# Designing a nanobody against a DUF385 domain-containing protein

The target is a DUF385 domain-containing protein from Pseudonocardiaceae. All structures and binding outcomes described here come from computation; none has been measured in a laboratory.

Target sequence: MTTVTTAGRWVNKIAMPLVRKFSRWPSTTGRLGMAVLSYRGHRSGRHFSLVVGFHRTSDGIVIKVQLPDRKRWWRNFRHQRRAATLEVAGEQRTGDALATRDDQGHVHVHIDFD

Starting nanobody: QLQLQESGPGLVKPSETLSLTCTVSGGSVSDEDYYSGWIRQPPGKGLEWIGHIDYKGRTIYNPSLENRVTISVDTSKNQFSLKLSSVTAADTAVYYCARLESLDNEIDHRGQGTLVTVSS

In silico complex, binder last:
Amino acid sequence: MTTVTTAGRWVNKIAMPLVRKFSRWPSTTGRLGMAVLSYRGHRSGRHFSLVVGFHRTSDGIVIKVQLPDRKRWWRNFRHQRRAATLEVAGEQRTGDALATRDDQGHVHVHIDFD
Amino acid sequence: QLQLQESGPGLVKPSETLSLTCTVSGGSVSDEDYYSGWIRQPPGKGLEWIGHIDYKGRTIYNPSLENRVTISVDTSKNQFSLKLSSVTAADTAVYYCARLESLDNEIDHRGQGTLVTVSS
């Protein structure tokens, strides 16, 4: 059993002064950014990697899930924040993702970076 | 049984066009449940998604590259291709072809990768 969820956050904070890089995320007012999202499924332990579109927020990013009732991946983040890694333009950031469904049935996955 | 194999030149001169082909076996590029795509990994960095093409030939490209990228499919040869124009040293990377499940855009299979170096 790995300590990925907690240890990953601690390691990022400790290592940041030495190897920290600030990547330029796409400036996407009205435009979709594209990334590889990776995470470990909390029930299966299986590693997943998928291509997602995202938009920047003030505190991180949001992914609007298309056809959410047919898709399974966002359900990993439905009940509590869980670790996820986003890779954009060769730069990667790890954060905590949470899926929410609004009153109109739209599903968004919000990722706050460490 | 499903396999993806990249082929193409490993060395490309600056300003020229990088051209790669992916041959699919044990599956079809015409399968509506999958996208055919390209991903690259610059030395010492993480993955960068380039783009993908669906069974009808519709393409979606990474906005950071879209003005230089063309992905196409050849159903008769069960192949798909990448052309990246006007390359610079920043385009040096290991290039992977990939098969994505269209429902979740999950990377279902990936080739072993081929290094393309952009150098004079």
């Amino acid at each position: 059993m790995t300590t990925v969820t907690t240890a990953g956050r601690w390691v990022n904070k400790i290592a940041m002064p030495l190897v920290r890089k600030f990547s330029r995320w796409p400036s996407t007012t009205g435009r979709l950014g594209m990334a590889v999202l990776s995470y470990r499924g909390h029930r299966s332990g299986r590693h997943f990697s998928l291509v997602v579109g995202f938009h920047r927020t003030s505190d991180g990013i949001v992914i609007k899930v298309q056809l959410p009732d047919r898709k399974r991946w966002w359900r990993n983040f439905r009940h509590q924040r869980r670790a996820a890694t986003l890779e954009v333009a060769g730069e990667q950031r790890t954060g905590d993702a949470l899926a929410t469904r609004d009153d109109q049935g739209h599903v968004h996955v919000h990722i706050d970076f460490d | 049984q499903l396999q993806l194999q990249e082929s193409g030149p490993g060395l490309v001169k600056p300003s020229e066009t990088l051209s790669l082909t992916c041959t699919v076996s044990g599956g079809s590029v015409s399968d509506e449940d999958y996208y055919s795509g390209w991903i690259r990994q610059p030395p010492g960095k993480g993955l960068e998604w380039i783009g993908h093409i669906d069974y009808k030939g519709r393409t979606i490209y990474n906005p950071s590259l879209e003005n230089r990228v063309t992905i196409s499919v050849d159903t008769s040869k069960n192949q798909f291709s990448l052309k990246l124009s006007s390359v610079t040293a920043a385009d040096t990377a290991v290039y992977y072809c990939a098969r994505l499940e269209s429902l979740d855009n999950e990377i279902d299979h990936r080739g072993q990768g081929t290094l393309v170096t952009v150098s004079s």

Residues are numbered sequentially along each chain, not by an antibody scheme.

The starting design lays its CDR3 loop along a target strand. Binder Asn105 and Ile107 form backbone hydrogen bonds with target Val51 and Ser49, respectively. Between them, binder Glu106 rests on target Phe48 and makes a salt bridge with Arg46. Binder Leu100 packs against target Val51, while Leu103 and Asp104 reach the target's helical residues Arg70 and Trp73.

The framework supplies a second patch. Binder Lys45 through Glu48 lie against target Glu87, Ala89 and Gly90, and binder Trp49 covers target Met34 and Val51. Binder Pro63 also touches Met34, and binder Glu66 pairs with target Arg31. Each round alters the working design, the best one so far.

Round 1. Leu100 to Asn makes predicted binding much weaker. The leucine sits against target Val51, and the variant cannot be placed on the target with confidence. A polar amide is probably a poor partner for valine's hydrocarbon side chain. Leu100 stays.

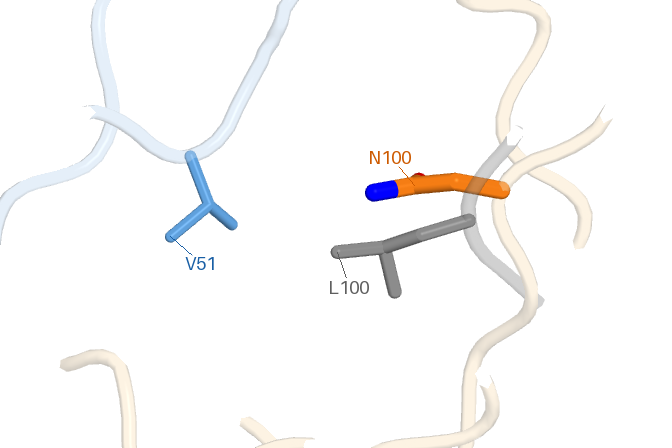
Leu100 to Asn near target Val51, overlaid on the earlier pose, with the old side chain gray, the new one orange and the target blue. In every panel, a dashed line is a polar contact in that particular model; the text follows the consensus of the predictions, so the two can differ.

Round 2. With Ile60 to Gly in CDR2 and Asp104 to Asn in CDR3, predicted binding is far weaker. Ile60 only grazes target Met34, while Asp104 lies against Trp73; the variant has no reliable pose. Either glycine's flexibility or the lost negative charge could be responsible, and both substitutions are dropped.

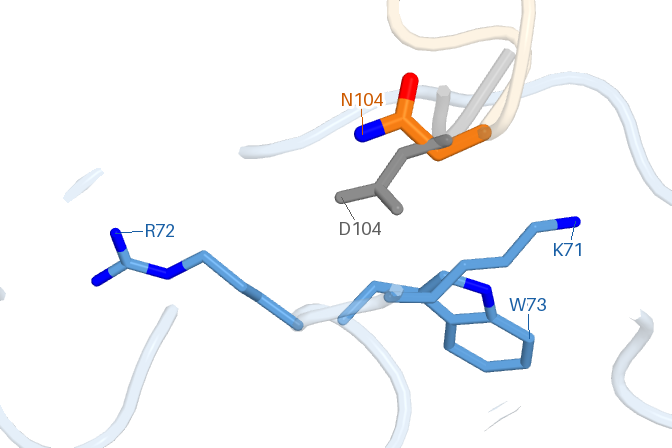
Asp104 to Asn, overlaid on the earlier pose beside target Lys71, Arg72 and Trp73.

Round 3. Asn105 to Pro greatly weakens predicted binding and is discarded. Asn105 packs against target Val51 and hydrogen-bonds to its backbone through both main chain and side chain. Proline has neither a backbone NH nor a side-chain amide, which may explain why no convincing complex emerges.

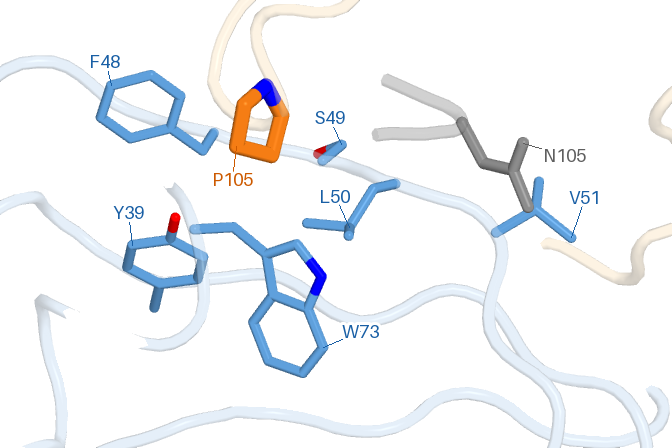
Asn105 to Pro, overlaid on the earlier pose near target Phe48 through Val51.

Round 4. Ile107 to Leu gives much weaker predicted binding, so isoleucine remains. Ile107 lies on target Ser49 and pairs with its backbone, whereas the variant's placement is uncertain. The side chains are the same size, but isoleucine branches closer to the backbone, which may favor the extended shape needed for strand pairing.

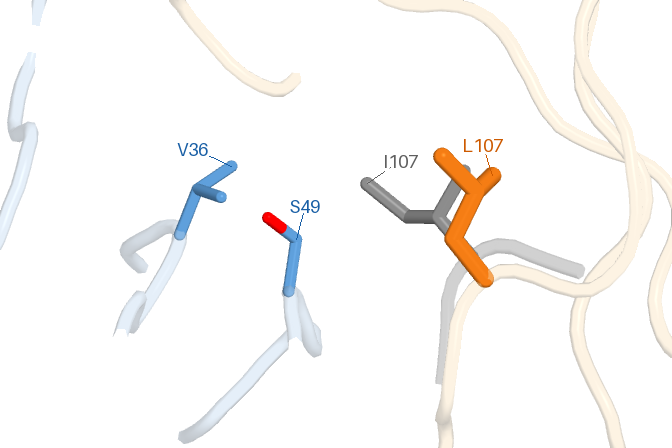
Ile107 to Leu, overlaid on the earlier pose with target Val36 and Ser49.

Round 5. Leu103 to Glu comes with Asp104 to Tyr, and predicted binding is far weaker. The original residues rest on target Arg70 and Trp73, and no dependable pose shows where their replacements go. Adding charge at 103 or trading a small acid for a bulky ring at 104 could each do harm. Neither is kept.

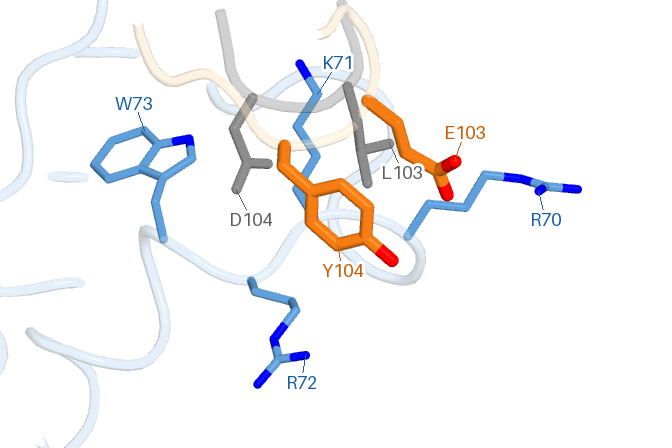
Leu103 to Glu and Asp104 to Tyr, overlaid on the earlier pose by target Arg70 through Trp73.

Round 6. Leu100 to Tyr leaves predicted binding much weaker. Leucine's packing against target Val51 gives way to an uncertain placement. Taken with the asparagine result, this suggests that the site prefers a medium-sized aliphatic group. The working design is still the starting one.

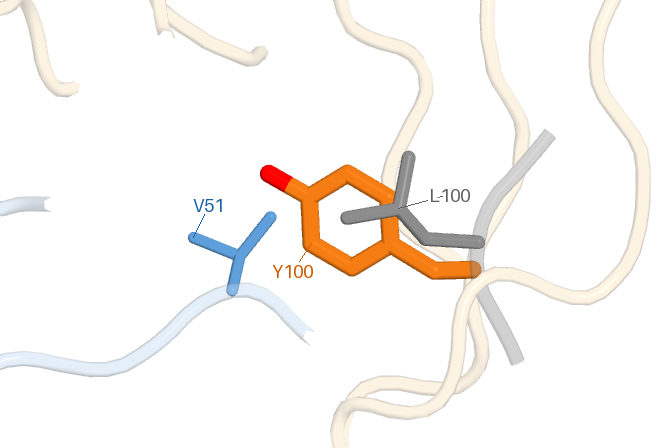
Leu100 to Tyr beside target Val51.

Round 7. Asp104 to Glu makes predicted binding much stronger. Where aspartate simply rests on target Trp73, glutamate packs against Lys71 and hydrogen-bonds to the backbone of Arg72 and Trp73, and the nanobody shifts position. The charge is unchanged, so reach is the likely explanation: an extra methylene can bring the carboxylate to backbone NH groups in this helical stretch. Glu104 enters the working design.

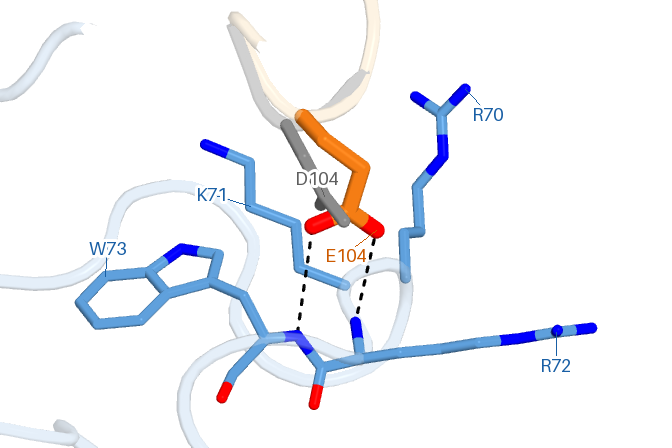
Asp104 to Glu with target Arg70, Lys71, Arg72 and Trp73.

Round 8. Combining Ile60 to Lys with Ser102 to Val in CDR3 gives weaker predicted binding. Neither original residue has a lasting target contact in the working design. Afterward, Lys60 just brushes target Met34 and Val102 remains unengaged, so the contacts do not explain the loss. The pair is set aside.

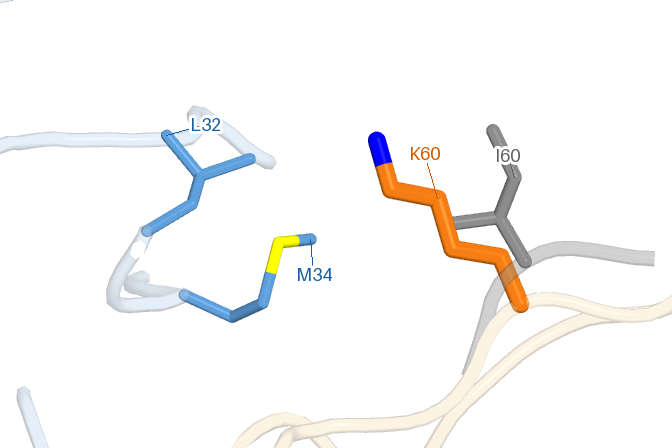
Ile60 to Lys near target Leu32 and Met34.

Round 9. After Glu32 to Lys in the binder's CDR1, predicted binding is about the same. Neither side chain holds a contact with the target, which plausibly makes the charge reversal tolerable. The pose moves and binder Leu103 picks up target Lys71, without evident benefit. The working design keeps Glu32.

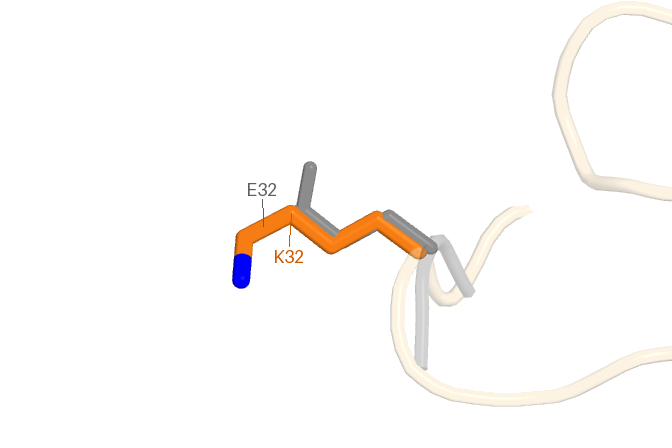
Binder Glu32 to Lys, with no target residue near enough to draw.

Round 10. Ser102 to Val and Glu106 to Arg together make predicted binding stronger, and both are carried forward. Position 102 has no persistent contact before or after. Position 106 exchanges its salt bridge to target Arg46 for packing against Phe48 and Leu50, a nonpolar surface that may suit arginine's long side chain. As the pose shifts, binder Leu103 gains target Lys71 and binder Asn62 leaves target Met34. This round alone cannot divide the credit between the substitutions.

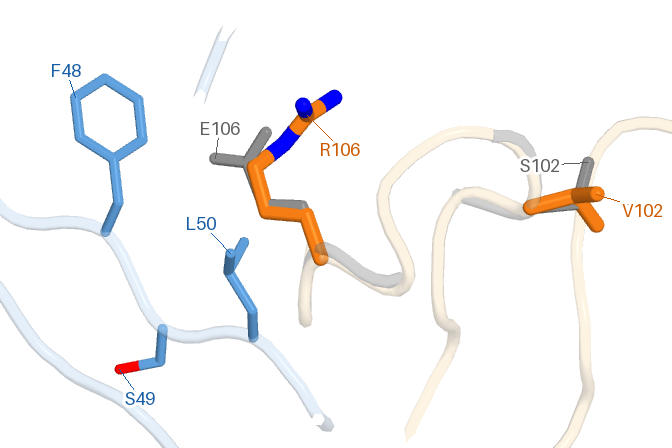
Ser102 to Val and Glu106 to Arg near target Phe48, Ser49 and Leu50, with the old binder overlaid on the new pose.

Round 11. Ile60 to Lys, now alone, strengthens predicted binding and joins the working design. Neither residue touches the target consistently, so the effect may be indirect: binder Glu104 regains its packing against target Lys71. This design differs from the round 8 variant only at position 106, so arginine is favored over glutamate there, at least alongside Lys60 and Val102.

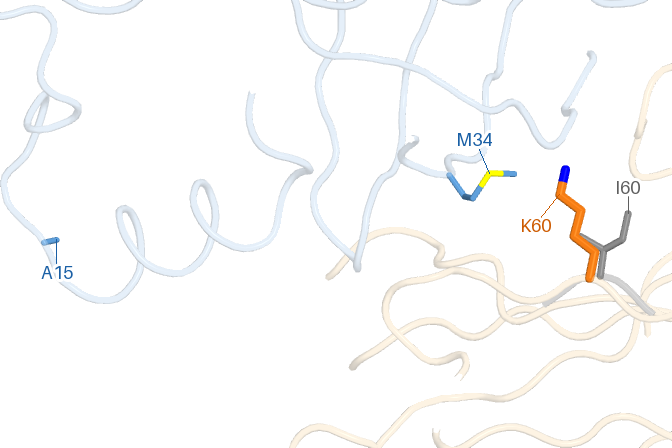
Ile60 to Lys with target Ala15 and Met34.

Round 12. With Glu104 to Ile and Arg106 to His, predicted binding is much weaker. Glu104 packs against target Lys71 and Trp73 while bonding to the Arg72 and Trp73 backbone. Arg106 rests on target Phe48, despite the like charge of Arg72 nearby. The variant has no trustworthy pose and is dropped. Isoleucine's side chain cannot accept hydrogen bonds, a plausible cause, although histidine may contribute.

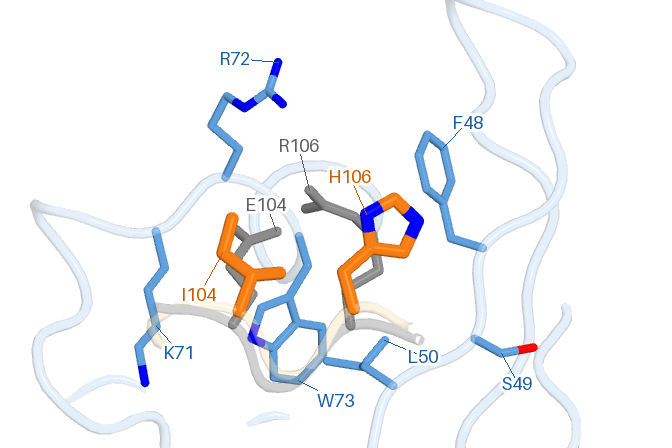
Glu104 to Ile and Arg106 to His, overlaid on the earlier pose by target Phe48 through Leu50 and Lys71 through Trp73.

Round 13. Thr59 to Ala in CDR2, paired with Glu104 to Asp, sharply weakens predicted binding. Position 59 has no stable contact either way. Asp104 still touches target Trp73 but loses the backbone hydrogen bonds and the Lys71 contact. Binder Leu103 also loses Lys71, and binder Arg106 comes near the positive charge of target Arg46. The shorter acid is the likelier cause, though this pair cannot prove it. Neither substitution is retained.

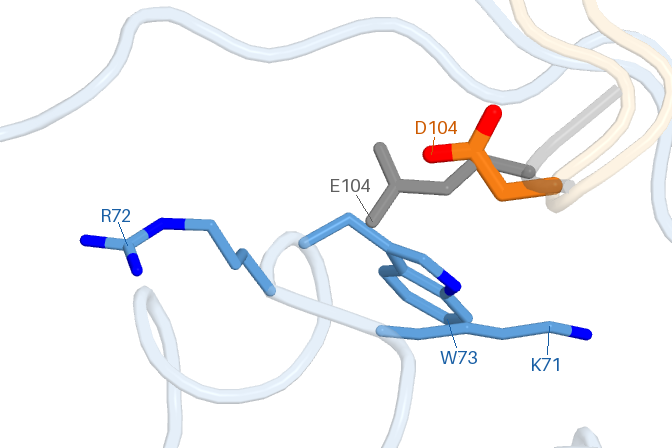
Glu104 to Asp beside target Lys71, Arg72 and Trp73.

Round 14. Glu104 to Met plus Arg106 to Ala yields far weaker predicted binding, leaving the working design unchanged. The variant cannot be positioned reliably. Methionine has roughly glutamate's length but no carboxylate for the target's Arg72 and Trp73 backbone, and alanine offers little to cover Phe48. Either loss could matter.

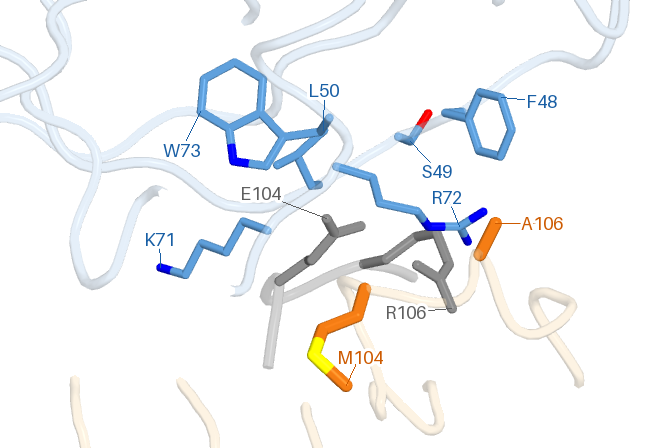
Glu104 to Met and Arg106 to Ala, overlaid on the earlier pose by target Phe48 through Leu50 and Lys71 through Trp73.

Round 15. When Glu104 to Met accompanies Asn105 to Val, predicted binding is much weaker. Both original side chains hydrogen-bond to target backbone, Glu104 at Arg72 and Trp73 and Asn105 at Val51. Their nonpolar replacements presumably cannot do this, and no clear binding arrangement appears. The pair is rejected.

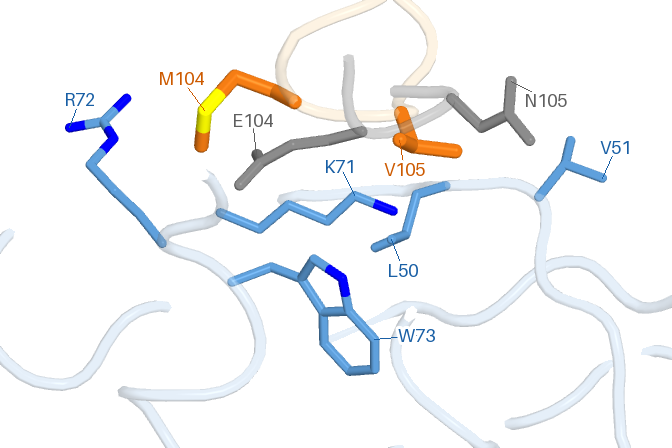
Glu104 to Met and Asn105 to Val, overlaid on the earlier pose near target Leu50, Val51 and Lys71 through Trp73.

Round 16. Leu100 to Tyr with Leu103 to Phe makes predicted binding far weaker, and both leucines stay. The rings keep the same target partners, Val51 for position 100 and Arg70 and Lys71 for 103, and binder Glu104 even adds packing against target Arg72. These contacts do not account for the loss. Tyr100 is a suspect from round 6, while phenylalanine's own effect is unknown.

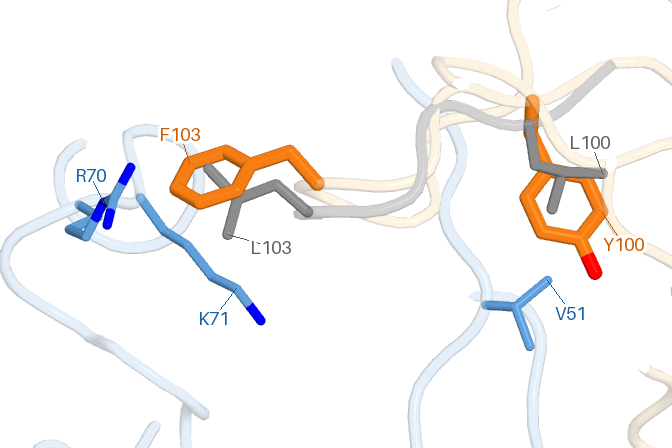
Leu100 to Tyr and Leu103 to Phe with target Val51, Arg70 and Lys71.

Round 17. Glu104 to Asp by itself gives much weaker predicted binding. Aspartate keeps a hydrogen bond to the target's Arg72 backbone and still lies on Trp73, but the bond to the Trp73 backbone disappears. Both it and binder Leu103 lose target Lys71. This mirrors round 7 and supports the inference that charge needs sufficient reach here. Glu104 is retained.

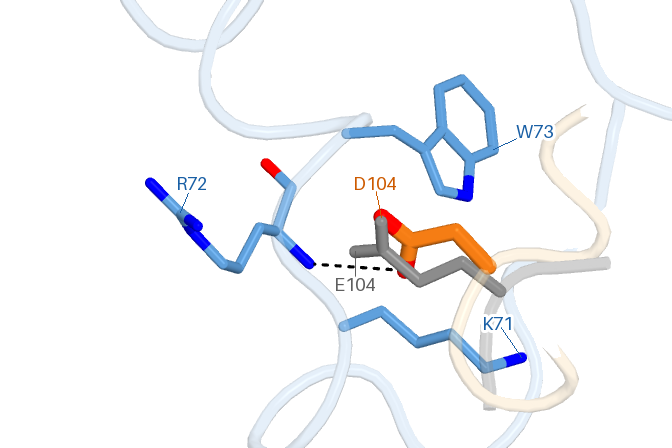
Glu104 to Asp with target Lys71, Arg72 and Trp73.

Round 18. Leu103 to Asp greatly weakens predicted binding and is not adopted. Leucine packs against target Arg70 and Lys71, whereas aspartate only skims Lys71. An acid might seem a natural partner for these basic residues, but their side chains have long hydrocarbon stems, and packing against those probably matters more here.

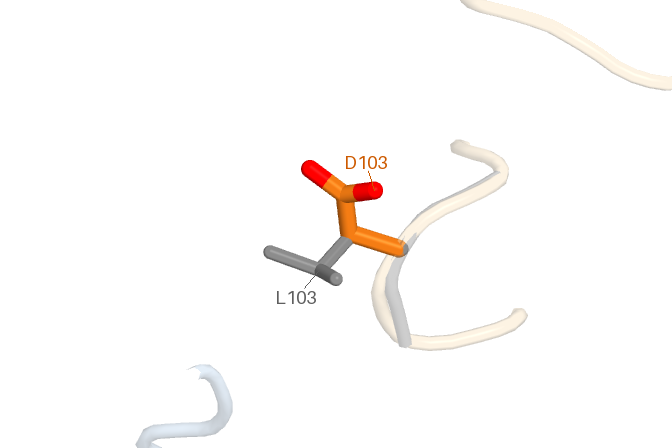
Leu103 to Asp, with the old binder overlaid on the new pose and no target residue near enough to draw.

The best design overall is the one from round 11, carrying Ile60 to Lys, Ser102 to Val, Asp104 to Glu and Glu106 to Arg. Its predicted binding is much stronger than the starting design's, and its interface is modelled with confidence.

Final nanobody: QLQLQESGPGLVKPSETLSLTCTVSGGSVSDEDYYSGWIRQPPGKGLEWIGHIDYKGRTKYNPSLENRVTISVDTSKNQFSLKLSSVTAADTAVYYCARLEVLENRIDHRGQGTLVTVSS

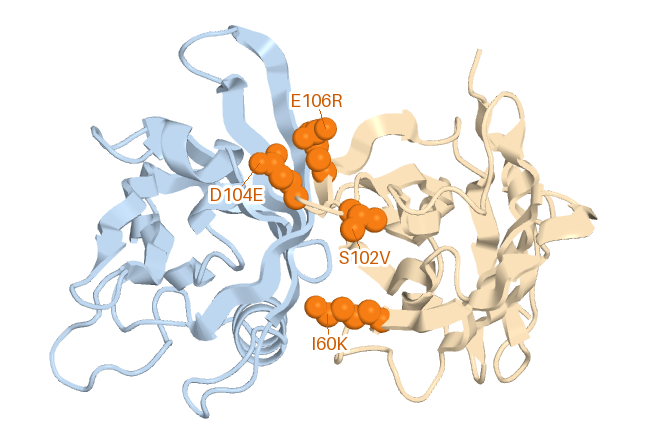
The whole final complex, with the target pale blue, the binder pale orange and side chains that differ from the start as orange spheres.

For this target, the predictions favor a CDR3 that satisfies exposed backbone. The clearest preference is glutamate at binder position 104, apparently long enough to bond with the backbone of both target Arg72 and Trp73. Asn105 and Ile107 pair with the target strand at Val51 and Ser49, while leucines at 100 and 103 supply aliphatic packing against target Val51, Arg70 and Lys71. Arg106, lying on target Phe48, is favored in the final context. Lys60 helps in that context without a steady contact, and Val102 has no demonstrated benefit of its own.

Framework residues 45 to 49 and Asn62 complete the modelled interface around target Met34, Val36, Glu87, Ala89 and Gly90, although no round tests them. The predictions argue against shortening Glu104, placing Asn or Tyr at 100, Asp at 103, Pro at 105 or Leu at 107. Uncharged residues at 104 also fare poorly, though they are only tried alongside other substitutions.